# Side-chain swaps in a minibinder against a Leptospira tetratricopeptide repeat protein

The target is a tetratricopeptide repeat protein from Leptospira, or possibly one domain of it: MRALCCIILFCASLPSSYAQEENRREWNKAAKQKVLLLHQSGKEAESLPFLEEYVKKNPNELIYKLYLARALFWRADLELPGHSEDVFSRMEKVRKIRDNYLRAAGLFEENVGYLGKVSPRDPDLGKWTFLWAMSEWYAGREDRAIQLFKKSFKHDFRLNQANYNIAAIYESLGQILDSQIYYGTYLKNEKELKEEE

The starting design is an 88-residue minibinder: DDDEEFYARVFRGAGDPGSDEPEAIIARAVRMIINLLRQILEALKKELEEGDDEDREEIERAIRIVEDIILLLILYLRRLPGPASRRR

A model of the two together, with the target as the first chain:
């Protein structure tokens, strides 16, 4: 009777441990599926609760860190203040938005750099670099953004908007000649891209 | 098509600096204001380095306000119609 009770108690503990592991595996699978669906449908910001936990539990998965950075970028974009908000409310919101862009930029910096080393022909490398540049720009780091927009266009010539954005940043910096050069490059390339379509 | 959706989403909100359309004129004016604010920001940072401790906290507050206004203006430009809206 006691030996049977010990066996029963031991077996009962095994299912509990397996149940916890199975629940964790089931949660991870569901979270990844939800993340992929939300990102495919342009609802990246809605994936943040799942990505925050998934990346915390799986810190070596580069691609999900990139998804997290992209989700933070789009959350910052969704939180852009409306024109009717008072100045003080906008200032606090602007700082929160900047912090989301800064966090996205940090994740892009860590993971896009590594992706470029291990997979330099990745077809999405230009797009990741472009979002990185956007994150830096809207965090107020214009010089970093210019360099990253240049890099993104080198990776993917379809990202001609990078040249327009460089021109816009140079204008904001008072560097009008450089602005005009990059705006001219943008116009020339847009004409060529439209003709190829 | 996935590339077109990406371009449409990320290319919005930058005014065309070479156009005479009202949105492009507004964008150029806002960028000129950003440039002026950056010059003011540099002057404030220089004053923080050279000024006495008595004014330090007020100068730091002014710097933060100017930085926030610059970011707000950059985000305003983000919301303006951009070149991607002309691809259709």
């Amino acid at each position: 009777m006691r030996a049977l009770c010990c066996i029963i108690l031991f077996c009962a503990s095994l299912p509990s441990s397996y149940a916890q592991e199975e629940n964790r595996r089931e949660w991870n699978k569901a979270a990844k599926q939800k993340v992929l669906l939300l990102h495919q449908s342009g609802k990246e910001a809605e994936s943040l609760p799942f990505l925050e936990e998934y990346v915390k539990k799986n810190p070596n998965e580069l691609i999900y860190k990139l998804y997290l950075a992209r989700a933070l970028f789009w959350r910052a974009d969704l939180e852009l203040p409306g024109h009717s908000e008072d100045v003080f409310s906008r200032m606090e919101k602007v700082r929160k938005i900047r912090d989301n862009y800064l966090r996205a930029a940090g994740l892009f910096e860590e993971n896009v750099g590594y992706l470029g080393k291990v997979s330099p022909r990745d077809p999405d490398l230009g797009k990741w670099t472009f979002l990185w540049a956007m994150s830096e720009w809207y965090a107020g780091r214009e010089d970093r953004a210019i360099q990253l927009f240049k890099k993104s266009f080198k990776h993917d010539f379809r990202l001609n908007q990078a040249n327009y954005n460089i021109a816009a940043i140079y204008e904001s910096l008072g560097q009008i000649l450089d602005s005009q050069i990059y705006y001219g490059t943008y116009l020339k390339n847009e004409k060529e891209l439209k003709e190829e379509e | 098509d996935d590339d077109e959706e990406f371009y449409a989403r990320v290319f919005r909100g930058a005014g065309d600096p070479g156009s005479d359309e009202p949105e492009a004129i507004i964008a150029r004016a806002v960028r000129m204001i950003i440039n002026l604010l950056r010059q003011i920001l540099e002057a404030l940072k220089k004053e923080l380095e050279e000024g006495d401790d008595e004014d330090r906290e007020e100068i730091e507050r002014a710097i933060r306000i100017v930085e926030d206004i610059i970011l707000l203006l950059i985000l305003y430009l983000r919301r303006l119609p951009g070149p991607a809206s002309r691809r259709r």

The site spans several target helices. Binder helix 1 lies against target W74, K127, F130 and L131, and the following loop runs past target Q161 and Y164. Helix 2 meets target E142, E171 and S172, while helix 3 covers a largely hydrophobic patch formed by target L80, V94, I97 and Y138.

All structures and binding outcomes here are computed predictions, and none comes from an assay. Each step modifies the best design so far, called the reference.

## R9I and L71T

Against the reference, R9I with L71T is predicted to bind far more weakly. Binder R9 forms a salt bridge with target E44 and rests on W74, while binder L71 lies against target V94 and R98. The variant cannot be placed reliably on the target. Disturbing helices 1 and 3 together may be the cause, and the starting design remains the reference.

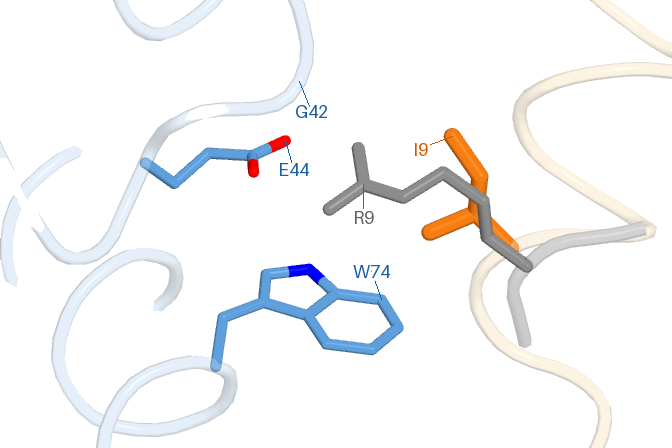
R9I beside target G42, E44 and W74, with the old side chain gray, the new one orange and target residues blue. Dashes in these pictures mark polar contacts in a single prediction; the text counts only contacts that most of the models share.

## F11Y and R28N

In the variant with F11Y and R28N, modelled recognition of the target is far poorer. The loop tyrosine hydrogen-bonds to the backbone of target Q161 but leaves F130 and L159, and neighbouring loop residues lose bonds to target D77 and Y164. Binder position 28 only grazes target E171 in either form, so a disturbed loop seems the likelier explanation. Neither swap is kept.

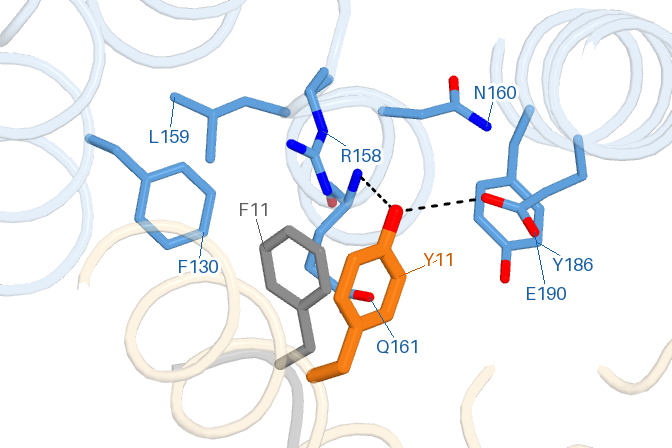
F11Y near target F130, L159 and Q161.

## I74K

Given I74K, predicted binding rises. The isoleucine on helix 3 touches target Y138. Lysine preserves this contact, lies along target W137, hydrogen-bonds to its backbone and forms a salt bridge with E142. A long aliphatic stem with a charged tip appears well suited to aromatic rings bordered by an acid. This variant becomes the reference.

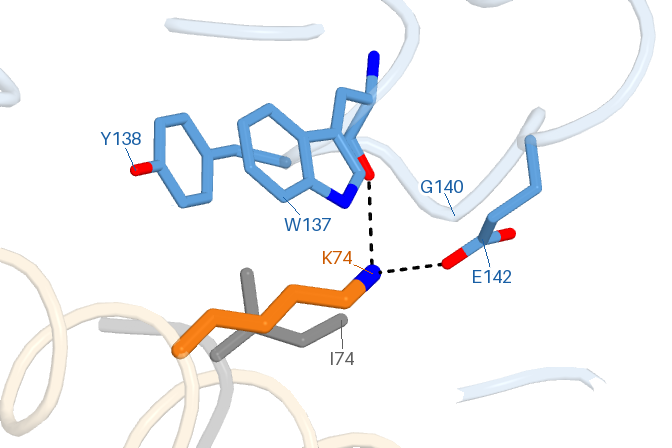
I74K with target W137, Y138 and E142.

## R9V and P83V

Swap in R9V and P83V, and the design is expected to bind more weakly. Binder V9 still touches target W74 but cannot pair with E44, and position 83 loses its faint contact with target Y186. The binder shifts, and its R87 takes up target E44, apparently without making good the loss. Both swaps are dropped.

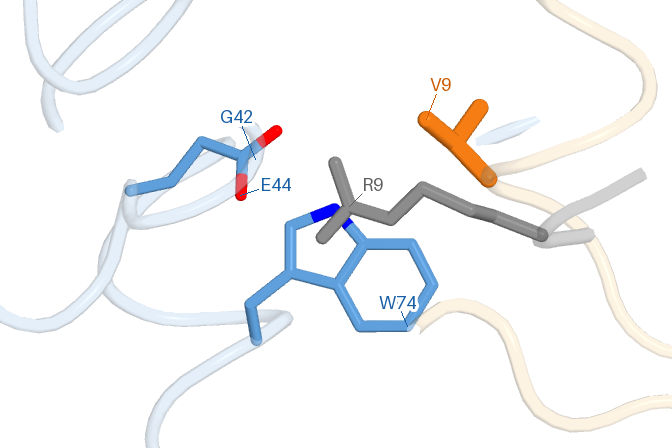
R9V beside target G42, E44 and W74.

## G15M and L71Y

The variant with G15M and L71Y has lower computed affinity than the reference. Binder M15 retains the backbone bond to target Y164, and binder Y71 keeps leucine's packing while adding a hydrogen bond to the backbone of target Y138. These local contacts do not explain the decline, although binder R38 loses its salt bridge with target E142. The pair is set aside.

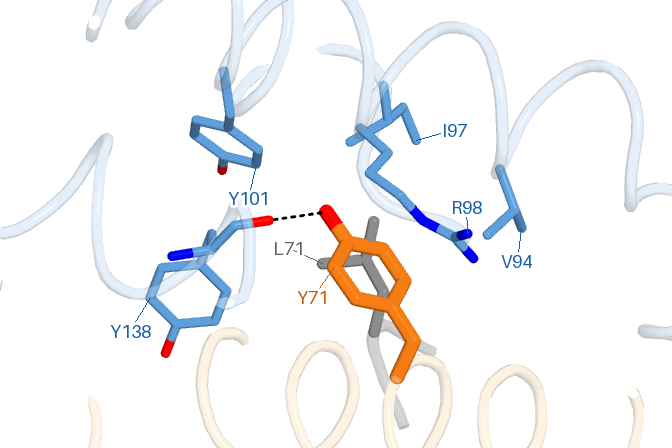
L71Y among target V94, R98 and Y138.

## D3Q

For D3Q, the prediction is essentially no change in affinity. On helix 1, D3 pairs with target K127 but sits near the like charge of D124. Glutamine instead hydrogen-bonds to target K127 and D156, so the lost attraction may be offset by new bonds and relieved repulsion. The reference keeps D3.

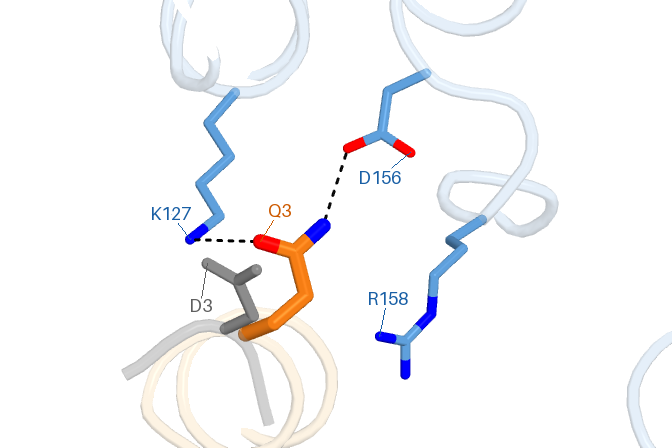
D3Q with target K127, D156 and R158.

## E5Q

Compared with the reference, E5Q is predicted to be about equivalent. The helix 1 glutamate only skims target Q40, S41 and G42, and glutamine merely brushes Q40. Charge probably matters little at this edge, and the swap is not adopted.

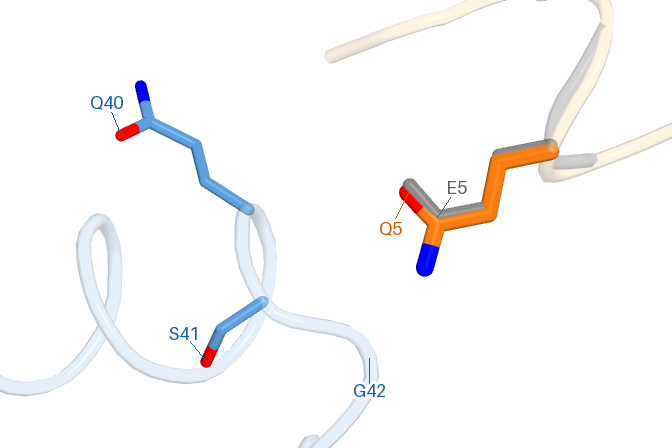
E5Q near target Q40, S41 and G42.

## I65M

In the I65M variant, computed recognition is intact. Either side chain on helix 3 makes only glancing contact with target M91, which suggests little to gain or lose. Isoleucine stays.

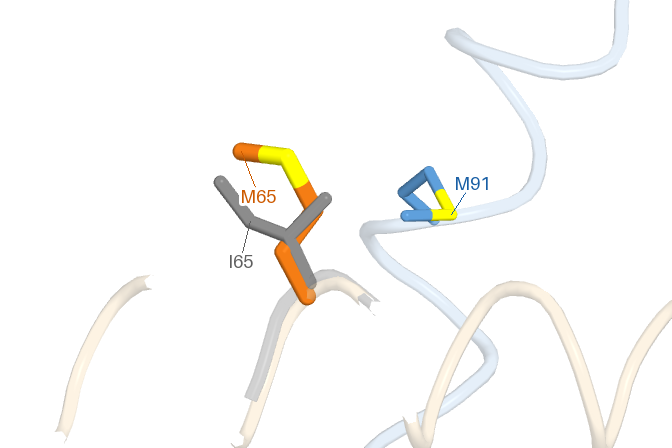
I65M beside target M91.

## F6E and K74Y

With F6E and K74Y, modelled binding drops. Binder F6 nestles against target K127, L131 and L159, packing that glutamate exchanges for a salt bridge with target R70. Binder Y74 still contacts target W137 and Y138 but offers E142 a hydrogen bond in place of a salt bridge. Either exchange could be costly, and neither is retained.

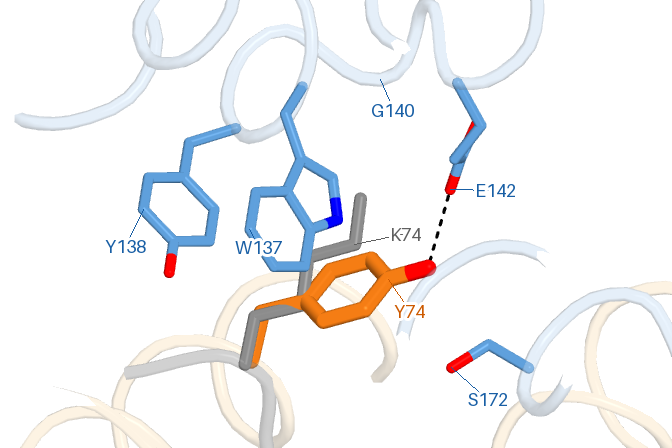
K74Y with target W137, Y138, E142 and S172.

## F11R and L71F

Swap in F11R and L71F, and the design is expected to bind much like the reference. Binder position 11 trades contact with target Q161 for a salt bridge with E190, while the ring at 71 extends leucine's packing to target I97 and Y101. The broader contact brings no net benefit, so the reference stands.

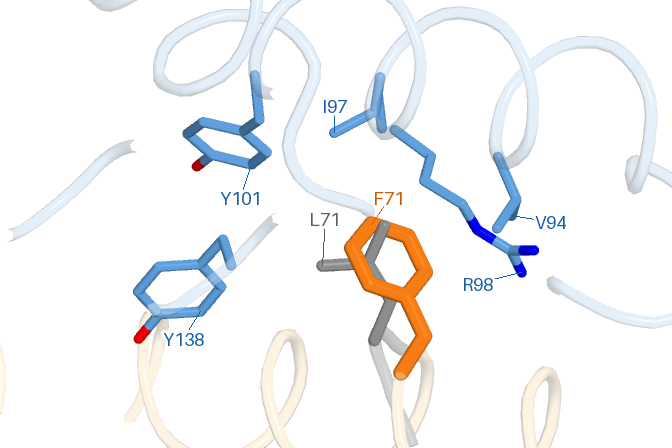
L71F among target V94, I97, R98, Y101 and Y138.

## A14I

The A14I variant has a predicted affinity similar to that of the reference. This loop position exchanges a backbone hydrogen bond to target Y164 for packing against the same residue, plausibly an even trade. The swap is not carried forward.

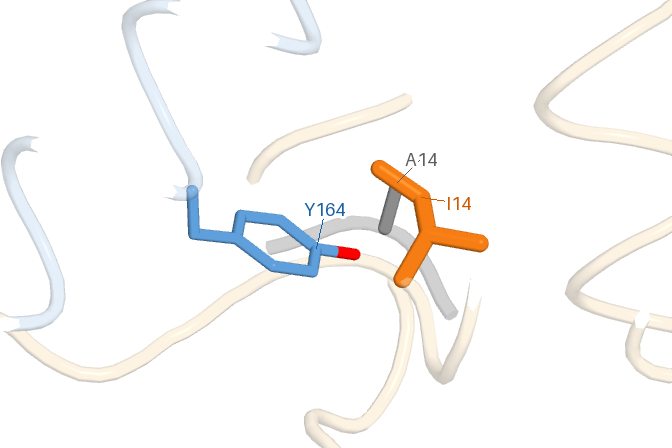
A14I beside target Y164.

## L72Q and R87Q

For L72Q with R87Q, the computed outcome is no appreciable change in affinity. Binder Q72 leaves target P81, stays against V94 and hydrogen-bonds to the backbone of V87. Binder position 87 has no persistent contact before or after. Position 72 thus seems to tolerate polarity, but the reference is unchanged.

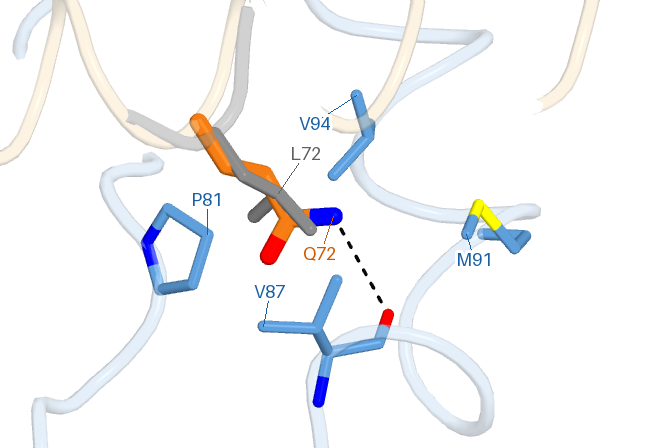
L72Q near target P81, V87 and V94.

## F11S and R38H

Against the reference, F11S with R38H is predicted to bind more strongly. Serine largely gives up phenylalanine's contact with target Q161. On helix 2, histidine stays against target L173 and replaces the salt bridge to E142 with a hydrogen bond. Binder Y7 gains packing against target D156, but the contacts offer no clear explanation or way to divide the credit. Both swaps enter the reference.

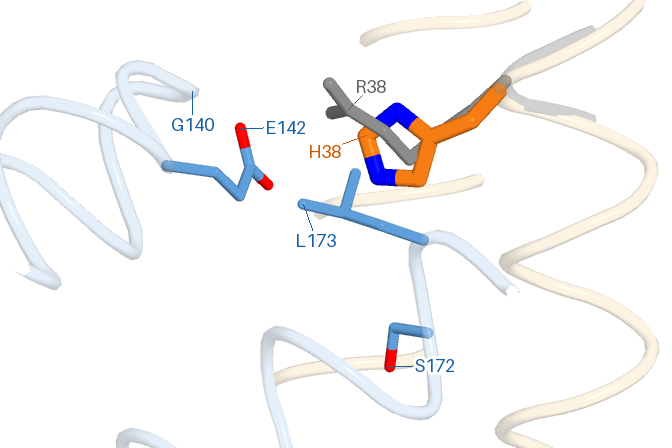
R38H with target E142, S172 and L173.

## R12F and A14G

In the variant with R12F and A14G, modelled recognition is better. Binder R12 has no stable partner in the reference, whereas phenylalanine settles against target M134, W137 and N165 and bonds through its backbone to Q161. Glycine at 14 largely withdraws from target Y164, while binder G13 gains a backbone bond to it. The ring plausibly covers unused hydrophobic surface, perhaps helped by a more flexible loop. The pair is carried forward.

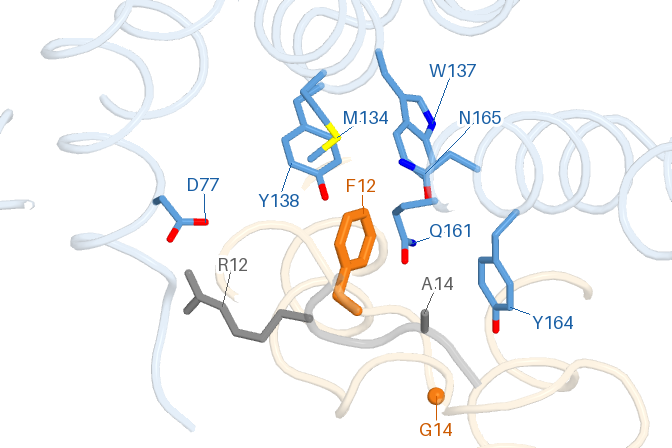
R12F and A14G among target M134, W137, Q161, Y164 and N165.

## R9K and P83G

Given R9K and P83G, predicted binding falls. Lysine preserves arginine's contacts with target E44 and W74 and adds a bond to the G42 backbone, but glycine loses proline's packing against target Y164 and Y186. This points to position 83, although its effect is not isolated. Both swaps are discarded.

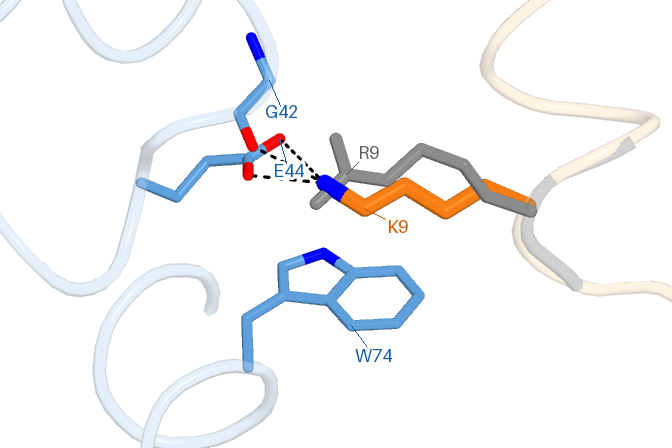
R9K beside target G42, E44 and W74.

## L72K

Swap in L72K, and the design is expected to bind about as well as the reference. Like glutamine earlier, lysine keeps target V94 and releases P81, suggesting that an aliphatic stem suffices here. Leucine is retained.

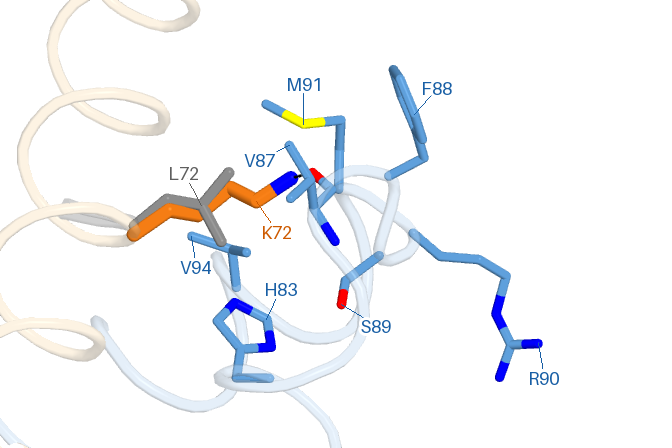
L72K near target V87, M91 and V94.

## Y7P and R31Y

The variant with Y7P and R31Y has lower computed affinity than the reference. Binder Y7 lies against target K127, R158 and L159 and hydrogen-bonds to D156. Proline, which tends to disrupt helices, touches target R70 instead, and the binder shifts. On helix 2, Y31 stays against target A168 and E171 but loses arginine's salt bridge to E171 and hydrogen bond to Y183. Either swap could be responsible, and neither is kept.

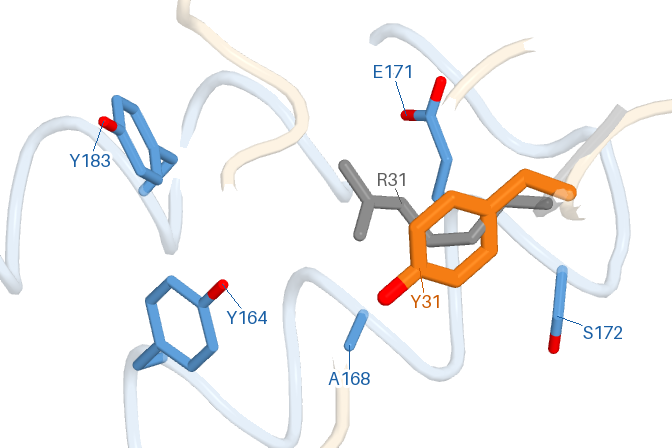
R31Y with target A168, E171, S172 and Y183.

## The design with F11S, R12F, A14G, R38H and I74K

The best design overall has a confidently modelled interface and is predicted to bind far better than the start: DDDEEFYARVSFGGGDPGSDEPEAIIARAVRMIINLLHQILEALKKELEEGDDEDREEIERAIRIVEDIILLLKLYLRRLPGPASRRR

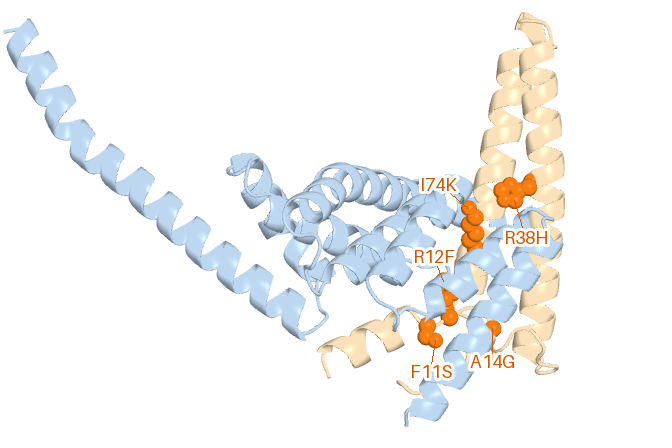
The whole final complex, with the target pale blue, the binder pale orange and side chains that differ from the start as orange spheres.

On helix 1, the predictions favor aromatic residues at 6 and 7 against target K127 and L159, and a positive side chain at 9 that reaches target E44. In the following loop they favor phenylalanine at 12 against target M134 and W137, with small residues at 11 and 14 and backbone bonds to target Y164. On helix 2, the preferred design has arginine at 31 facing target E171 and histidine at 38 beside target L173.

On helix 3, binder L71 and L75 cover the hydrophobic patch, flanked by salt bridges from binder D68 and R78, and binder P83 beyond the helix meets target Y164 and Y186. The clearest single preference is for lysine at 74, spanning target W137, Y138 and E142. Binder positions 3, 5, 65 and 72 tolerate the swaps tried without predicted gain.

The changes to avoid are less certain, because each comes from a paired swap. The predictions disfavor removing the rings at binder positions 6 and 7, the positive charges at 9, 31 and 74, or the proline at 83, and they argue for caution with tyrosine at 11 and with threonine or tyrosine at 71.